The starting design is an antibody Fv that sits against a helical face of the flagellar protein FliJ from Lachnospiraceae, with both its heavy chain (HC) and its light chain (LC) in contact. All structures and binding effects here are computed predictions, not experimental measurements.

Target sequence: MKKFKYSLETVYQFKLQVLDKVKEEYAIKQQEVLNQQSLINRLQEELFHYEEEFERVKQEGASIETIMMYVNGIERMEKRIGKEKDELIRRTVIAEEKKREVIKANVDTNAFEKLKEKKLEEYRVQGQKAEEQFIEEFVSHAMKA

Starting design: VH: QVQLQESGPGLVKPSETLSLTCTVSGFSVNEYSLHWVRQAPGKGLEWLGVISTKEITPYNTPFTSRLTISVDTSKNQFSLKLSSVTAADTAVYYCARHKFTAIDHWGQGTLVTVSS VL: EIVLTQSPDFQSVTPKEKVTITCRASQSVSSDLHWYQQKPDQSPKLLIKHANRLESGIPSRFSGSGSGTDFTLTINSLEAEDAATYYCQQDQNAPLTFGQGTKLEIK

Predicted complex (target, then binder):
């Protein structure tokens, strides 16, 4: 009984460790997605404020050189945001791949848990029957005496 | 001049694969992220997915098992395949270009009807 | 998924009047919200990008404002040609999502 339970519990604990590891990997990849989103948010805020500054400068009557400086700066900021959005796509796909791994590991762990519970009940019933047979033999023997 | 043009069959039978091609001009198909969006008759716009400049293809959740977006740089085209279609997939399908911060150009759209 | 809710769904408007359409996001989209105009049997056309930046070639009567979760499209003096359906769209998070649309008609 102890040896059988120990073997099943050892395998179950290993499956739980695999599941926990995959969950940790997913959490790391999801944080990388969130960090990239935060970067994009900051770049969008910088662009917004730069555009507001450009409007004020235009209203004050800026030189052509100053106007072109802002136009070129806005374009560079837009290109940077576009590049960072491409990186966000890459990170998002990787995080989704890890999410699928978590789902698969969870299904595998749950399937083993149900198998373990079924096998332990079968083993307990077999042990109970053996004990009942021993008591019956003992009582029968004692009454003959 | 930037232009996107959808092409493909206008009628598709249920359970078959809807296949569309978008031919782009005025830019190279690998310069920008490119999207597929659809609009059922009388309904709003629904994003299907994108292909990035690195050919990474995230799809909208309801379509992850049925949708494939791919690119052919030699023909300056990208394409959509939607498998196992039903009447619910009847829509006008648009291809669209994402220039840095926004979708700035759309194709004309092509109506695809799913009917026996 | 970020849900965009537009208001109103439909509006009948007299020419030369000011029209205001709102878009509310279920979570912050920062300034990554765009406005599109779609006339019957046509593809959508970009009007405003990044909440408040007018796209080249779009008349100055169109303007946008807002950030975070609350956004507004304004048409300062409605023209007959502005009869169309207007959509907001967020580009902050995948999946990209659109508002349900606001249909403007001319009285």
């Amino acid at each position: 009984m102890k040896k059988f339970k120990y073997s099943l519990e050892t395998v179950y604990q290993f499956k739980l460790q695999v599941l926990d590891k995959v969950k940790e990997e997913y959490a790391i990849k999801q944080q990388e997605v969130l960090n990239q989103q935060s970067l994009i948010n900051r770049l969008q805020e910088e662009l917004f404020h730069y555009e507001e500054e450009f409007e004020r400068v235009k209203q004050e009557g800026a030189s052509i050189e100053t106007i072109m400086m802002y136009v070129n700066g806005i374009e560079r900021m837009e290109k940077r945001i576009g590049k960072e959005k491409d990186e966000l796509i890459r990170r998002t796909v990787i995080a989704e791949e890890k999410k699928r791994e978590v789902i698969k590991a969870n299904v595998d762990t749950n399937a083993f848990e149900k198998l373990k519970e079924k096998k332990l009940e079968e083993y307990r019933v077999q042990g109970q029957k053996a004990e009942e047979q021993f008591i019956e033999e003992f009582v029968s023997h004692a009454m003959k005496a | 001049q930037v232009q996107l043009q959808e092409s493909g069959p206008g009628l598709v039978k249920p359970s078959e694969t809807l296949s569309l091609t978008c031919t782009v001009s005025g830019f190279s198909v690998n310069e920008y992220s490119l999207h597929w969006v659809r609009q059922a008759p009388g309904k709003g716009l629904e994003w299907l997915g994108v292909i990035s400049t690195k050919e990474i293809t995230p799809y909208n959740t309801p379509f992850t098992s049925r949708l494939t977006i791919s690119v052919d740089t030699s023909k300056n085209q990208f394409s959509l395949k939607l498998s196992s279609v039903t009447a619910a997939d009847t829509a006008v399908y648009y291809c669209a270009r994402h220039k840095f911060t926004a979708i700035d150009h759309w194709g004309q759209g092509t109506l695809v009807t799913v009917s026996s | 998924e970020i849900v965009l809710t537009q208001s109103p769904d439909f509006q009948s408007v007299t020419p030369k009047e000011k029209v205001t359409i709102t878009c509310r996001a279920s979570q912050s989209v920062s300034s990554d919200l765009h406005w599109y105009q779609q006339k019957p049997d046509q593809s959508p056309k970009l009007l405003i990008k990044h909440a408040n930046r007018l796209e080249s070639g779009i008349p100055s009567r169109f303007s946008g404002s807002g950030s975070g979760t609350d956004f507004t499209l304004t048409i300062n003096s409605l023209e007959a040609e502005d009869a169309a359906t207007y959509y907001c769209q967020q580009d902050q998070n995948a999946p990209l999502t659109f508002g349900q649309g606001t249909k403007l008609e001319i009285k």

Residues are numbered sequentially along each chain, not by an antibody scheme. In CDR-H2, HC S52, I56 and P58 cover the patch around target I89 and V93, while HC T53 joins HC S33 of CDR-H1 in hydrogen bonding to target D86. In CDR-H3, HC F100 and T101 lie across target E78, K79 and I81. The LC contacts are largely ionic: LC D32 and D91 pair with target K85, LC K49 with target E78, and LC R53 with target E51 and E78. Each variant is built on and compared with the baseline, the best design so far.

With HC F100D, the binder is predicted to hold the target more loosely. The phenylalanine rests against target E78 and K79, whereas the aspartate variant has no reliable pose. Losing the ring and placing a negative charge beside E78 could both contribute.

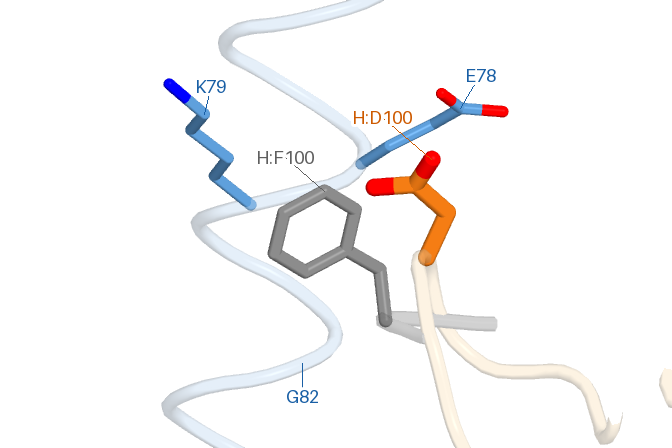
HC F100D overlaid on the baseline pose near target E78, K79 and G82, with the old side chain gray, the new one orange and target residues blue. Throughout, dashed lines are the polar contacts of just the one model drawn; only those that persist from model to model count as bonds in the text.

According to the prediction, the HC T53K variant binds worse than the baseline. Threonine lies against target D86 and hydrogen bonds to it. Lysine offers a complementary charge but cannot be placed with confidence, perhaps because it is too long for such a close contact.

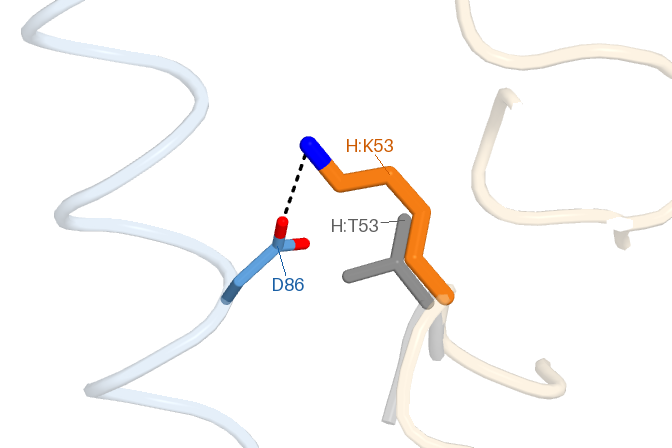
HC T53K beside target D86.

The HC F100I variant is expected to bind less strongly. Isoleucine keeps the position hydrophobic, yet gives no dependable counterpart to the ring's contacts with target E78 and K79. A flat aromatic face may suit the carbon stems of those side chains better than a branched one.

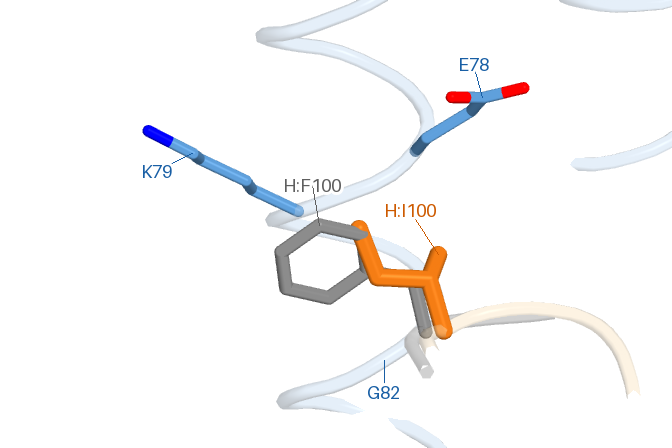
HC F100I with target E78, K79 and G82.

Applied to the baseline, LC D32N disfavors modelled binding. This CDR-L1 aspartate hydrogen bonds to target Q44 and forms a salt bridge with target K85, while the variant's placement is uncertain. Asparagine is similar in size and can still hydrogen bond, which points to the lost charge as the likely cause.

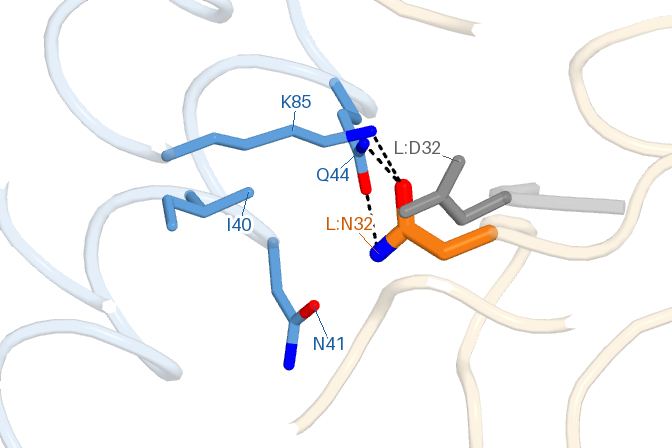
LC D32N with target I40, N41, Q44 and K85.

HC V50Y loosens the binder's predicted hold on the target. The valine, in CDR-H2, makes no consistent target contact, and the tyrosine variant has no trustworthy pose. The contacts therefore leave the result unexplained, though crowding by the larger ring is plausible.

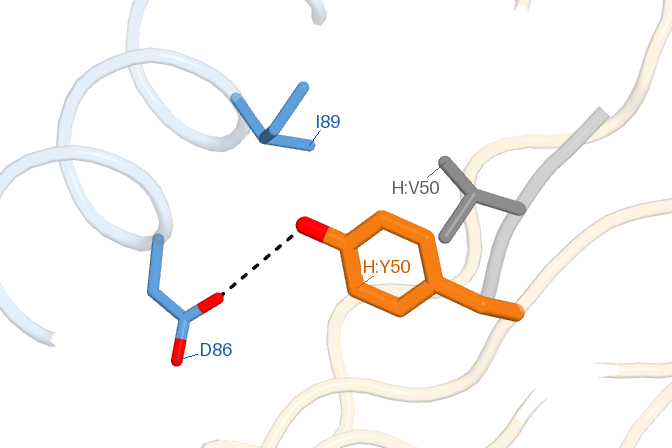
HC V50Y near target D86 and I89.

The prediction has the HC F100Y variant binding better than the baseline. Tyrosine lies against target E78 and K79 just as phenylalanine does. Its hydroxyl may suit these charged surroundings, but no new contact accounts for the gain. HC F100Y is carried forward into the baseline.

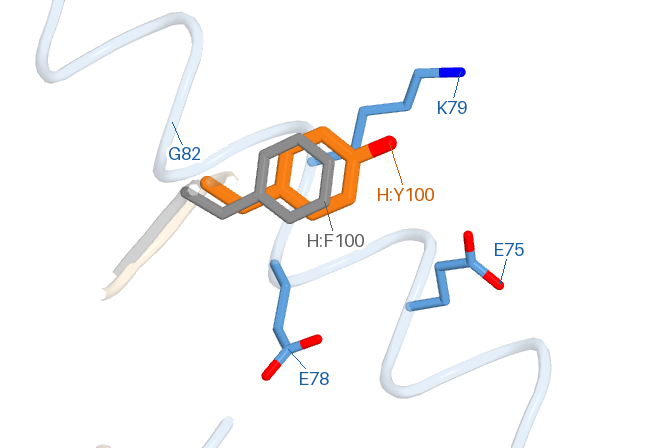
HC F100Y with target E75, E78, K79 and G82.

The HC T101D variant is expected to bind much less strongly. Threonine nestles against target E78 and I81, and with aspartate the complex cannot be placed reliably. A carboxylate would probably repel the glutamate and make a poor neighbor for the nonpolar isoleucine.

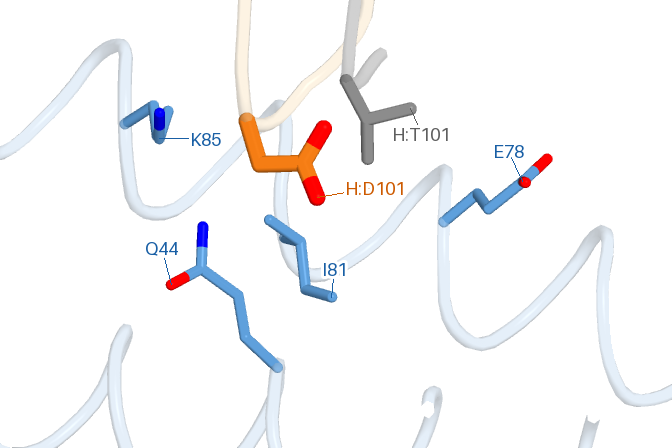
HC T101D among target Q44, E78, I81 and K85.

On the baseline, HC Y100E strongly disfavors predicted binding. The ring covering target E78 and K79 is gone, and no well-defined pose results. As with aspartate here, the likely problem is an acid next to E78 combined with the loss of aromatic surface.

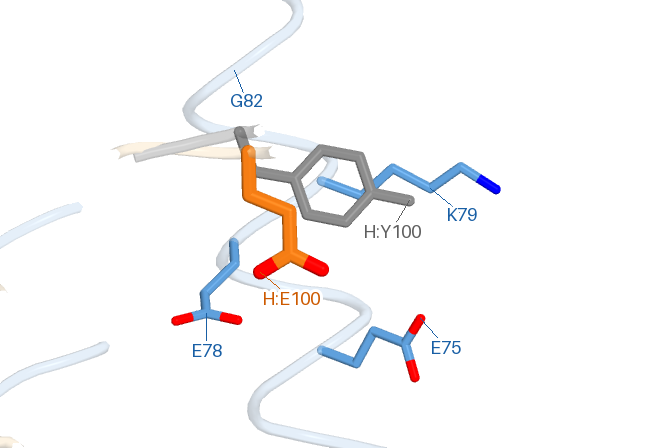
HC Y100E overlaid on the baseline pose, with target E75, E78, K79 and G82.

With LC D32N, now in the HC Y100 background, the binder is computed to hold the target far more loosely. The aspartate touches and hydrogen bonds to target Q44 and pairs with target K85, whereas the amide again leaves the pose in doubt. The charge appears to matter in both backgrounds.

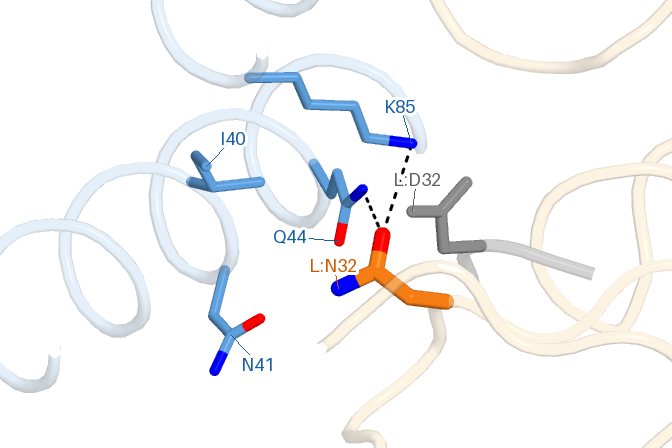
LC D32N near target I40, N41, Q44 and K85.

According to the prediction, the HC V50F variant binds far worse than the baseline. Valine now just grazes target I89. Phenylalanine might seem able to extend that contact, but it gives no dependable pose. Since tyrosine also does poorly, ring bulk is a likelier cause than polarity.

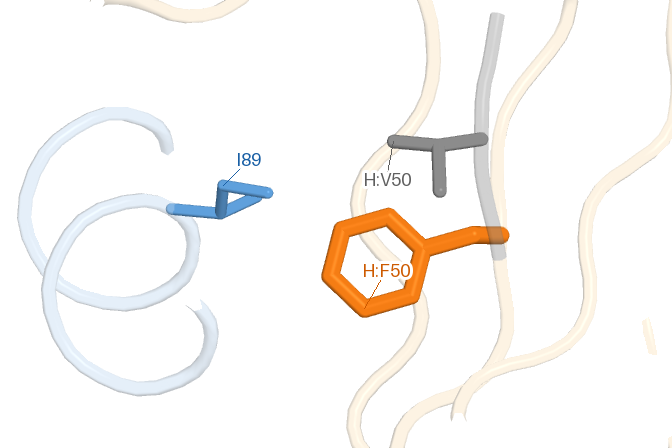
HC V50F beside target I89.

The HC T101H variant is predicted to bind much more weakly. Threonine's contacts with target E78 and I81 give way to an uncertain arrangement. The imidazole ring may simply be too large for the space between CDR-H3 and the helix.

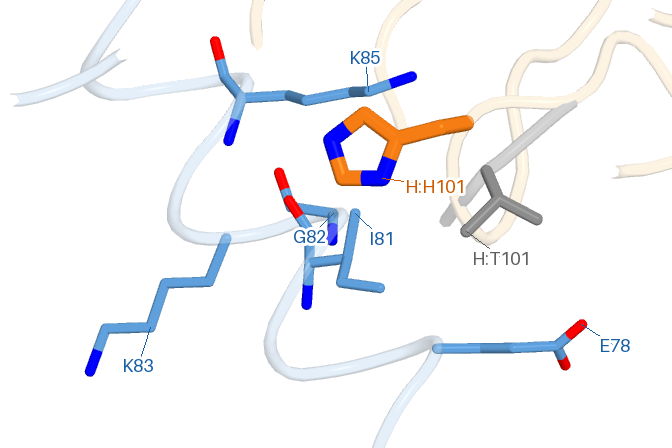
HC T101H overlaid on the baseline pose, with target E78, I81, G82, K83 and K85.

Applied to the baseline, HC T101K heavily disfavors computed binding. Lysine could in principle pair with target E78, but nothing reliable replaces threonine's fit against that residue and target I81. Acidic, aromatic and basic replacements all do badly, suggesting that this position needs something compact and neutral.

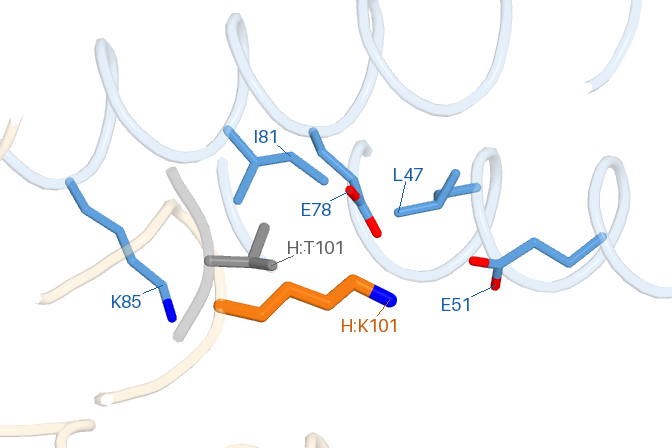
HC T101K among target L47, E51, E78, I81 and K85.

With LC P95R, the binder is predicted to hold the target far more tightly. The CDR-L3 proline has no lasting target contact, whereas arginine reaches target E96 and forms a salt bridge. Neighboring LC A94 also settles against target I89 and T92, while LC D32 loses its packing against target Q44. The gain may reflect both the new charge pair and a loop freed from proline's backbone constraint. LC P95R joins the baseline.

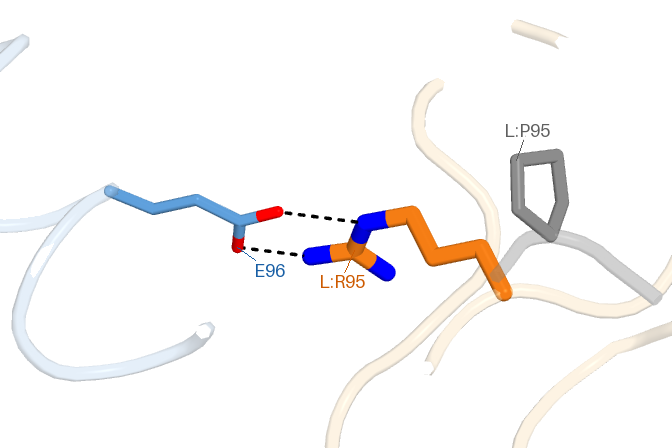
LC P95R with target E96.

The prediction puts binding of the HC I56Q variant about level with the baseline. Isoleucine touches target I89, R90 and V93, and glutamine keeps only the R90 contact. The two lost hydrophobic contacts apparently add little from this position. The baseline retains isoleucine.

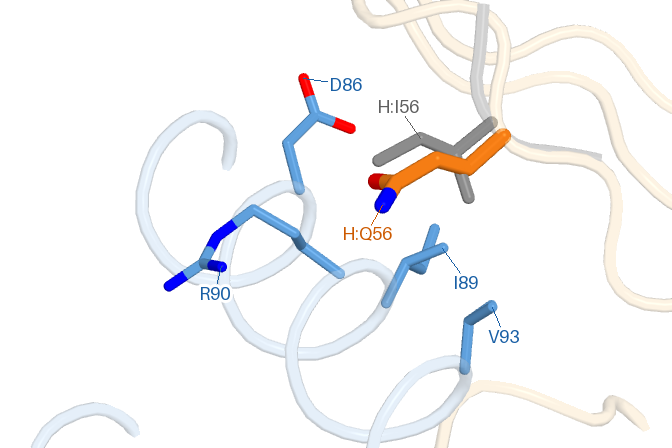
HC I56Q near target D86, I89, R90 and V93.

The HC Y100R variant is expected to bind much less strongly. Like tyrosine, arginine lies along target E78 and K79, and it adds a salt bridge to target E75. Elsewhere, a backbone hydrogen bond forms between HC T53 and target D86, and one between LC D91 and target K85 disappears. These contacts do not readily explain so large a drop, but the series at this position suggests that a charge pair cannot stand in for the ring.

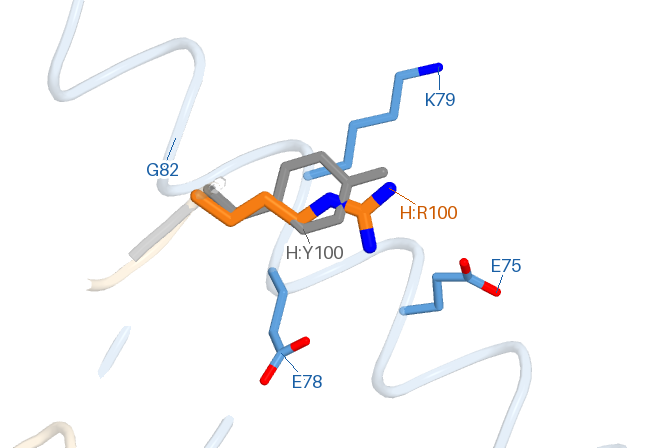
HC Y100R with target E75, E78, K79 and G82.

Applied to the baseline, HC P58L favors predicted binding. Proline contacts target I89 and V93, while leucine covers target T92 and V93. HC V50 now rests against target I89, and HC T53 gains a backbone hydrogen bond with target D86. In exchange, HC S33 loses its hydrogen bond to target D86 and HC I56 its contact with target I89. CDR-H2 seems to reseat into a better overall fit, and HC P58L is carried forward.

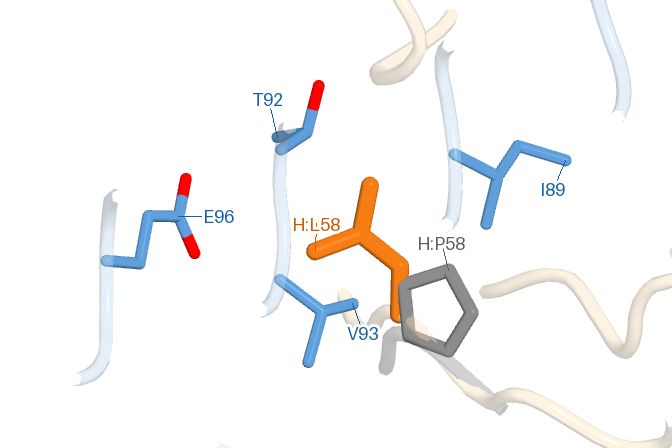
HC P58L with target I89, T92, V93 and E96.

With LC Q92Y, the binder is modelled to hold the target about as tightly as the baseline does. This CDR-L3 glutamine hydrogen bonds to target N41. Tyrosine does too, and adds packing and a backbone hydrogen bond with target Q37. The extra contacts bring no clear benefit, possibly because they lie at the rim of the site, and glutamine stays.

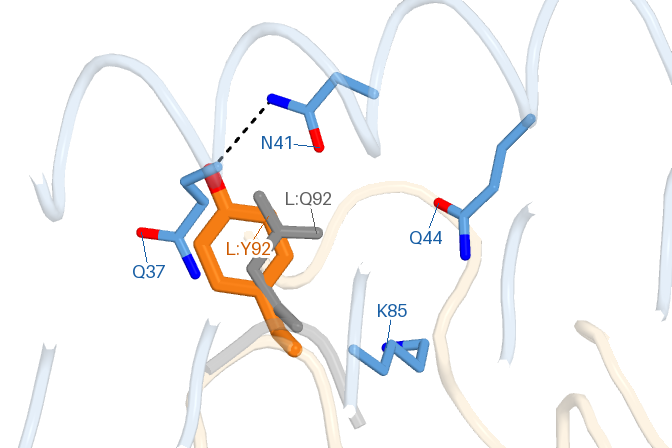
LC Q92Y near target Q37, N41, Q44 and K85.

The best design overall carries HC P58L/F100Y and LC P95R, and is predicted to bind far better than the starting design, with a confidently modelled interface.

Final design: VH: QVQLQESGPGLVKPSETLSLTCTVSGFSVNEYSLHWVRQAPGKGLEWLGVISTKEITLYNTPFTSRLTISVDTSKNQFSLKLSSVTAADTAVYYCARHKYTAIDHWGQGTLVTVSS VL: EIVLTQSPDFQSVTPKEKVTITCRASQSVSSDLHWYQQKPDQSPKLLIKHANRLESGIPSRFSGSGSGTDFTLTINSLEAEDAATYYCQQDQNARLTFGQGTKLEIK

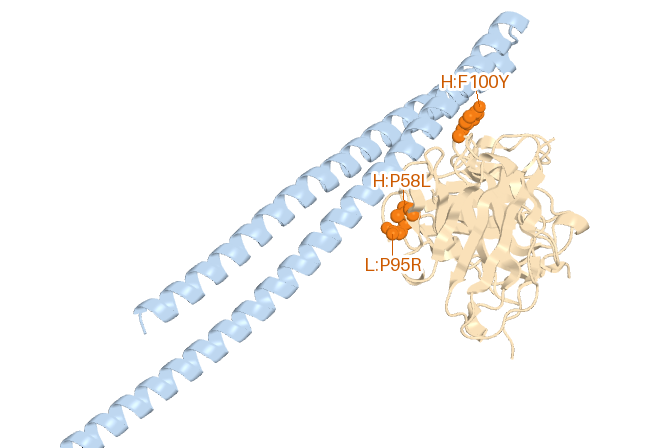
The final complex, with the target pale blue, the binder pale orange and the side chains of HC P58L/F100Y and LC P95R as orange spheres.

Against this face of FliJ, the predictions favor matched charges on the LC and well-fitted, uncharged side chains on the HC. The LC does best with an acid at position 32, sharing target K85 with LC D91, and an arginine at 95 that reaches target E96. LC K49 and R53 face the acidic patch at target E51 and E78, though no variant tests them or LC D91.

On the HC, the favored choices are an aromatic ring at 100, preferably tyrosine, over target E78 and K79, and compact threonines at 101, beside target I81, and at 53, bonded to target D86. Leucine at HC 58 suits target T92 and V93, and valine at HC 50 suits target I89. HC 56 tolerates glutamine and LC 92 tolerates tyrosine, without gain. The predictions argue against aromatic bulk at HC 50, lysine at HC 53, large or charged residues at HC 101, removing the ring at HC 100 and neutralizing LC 32.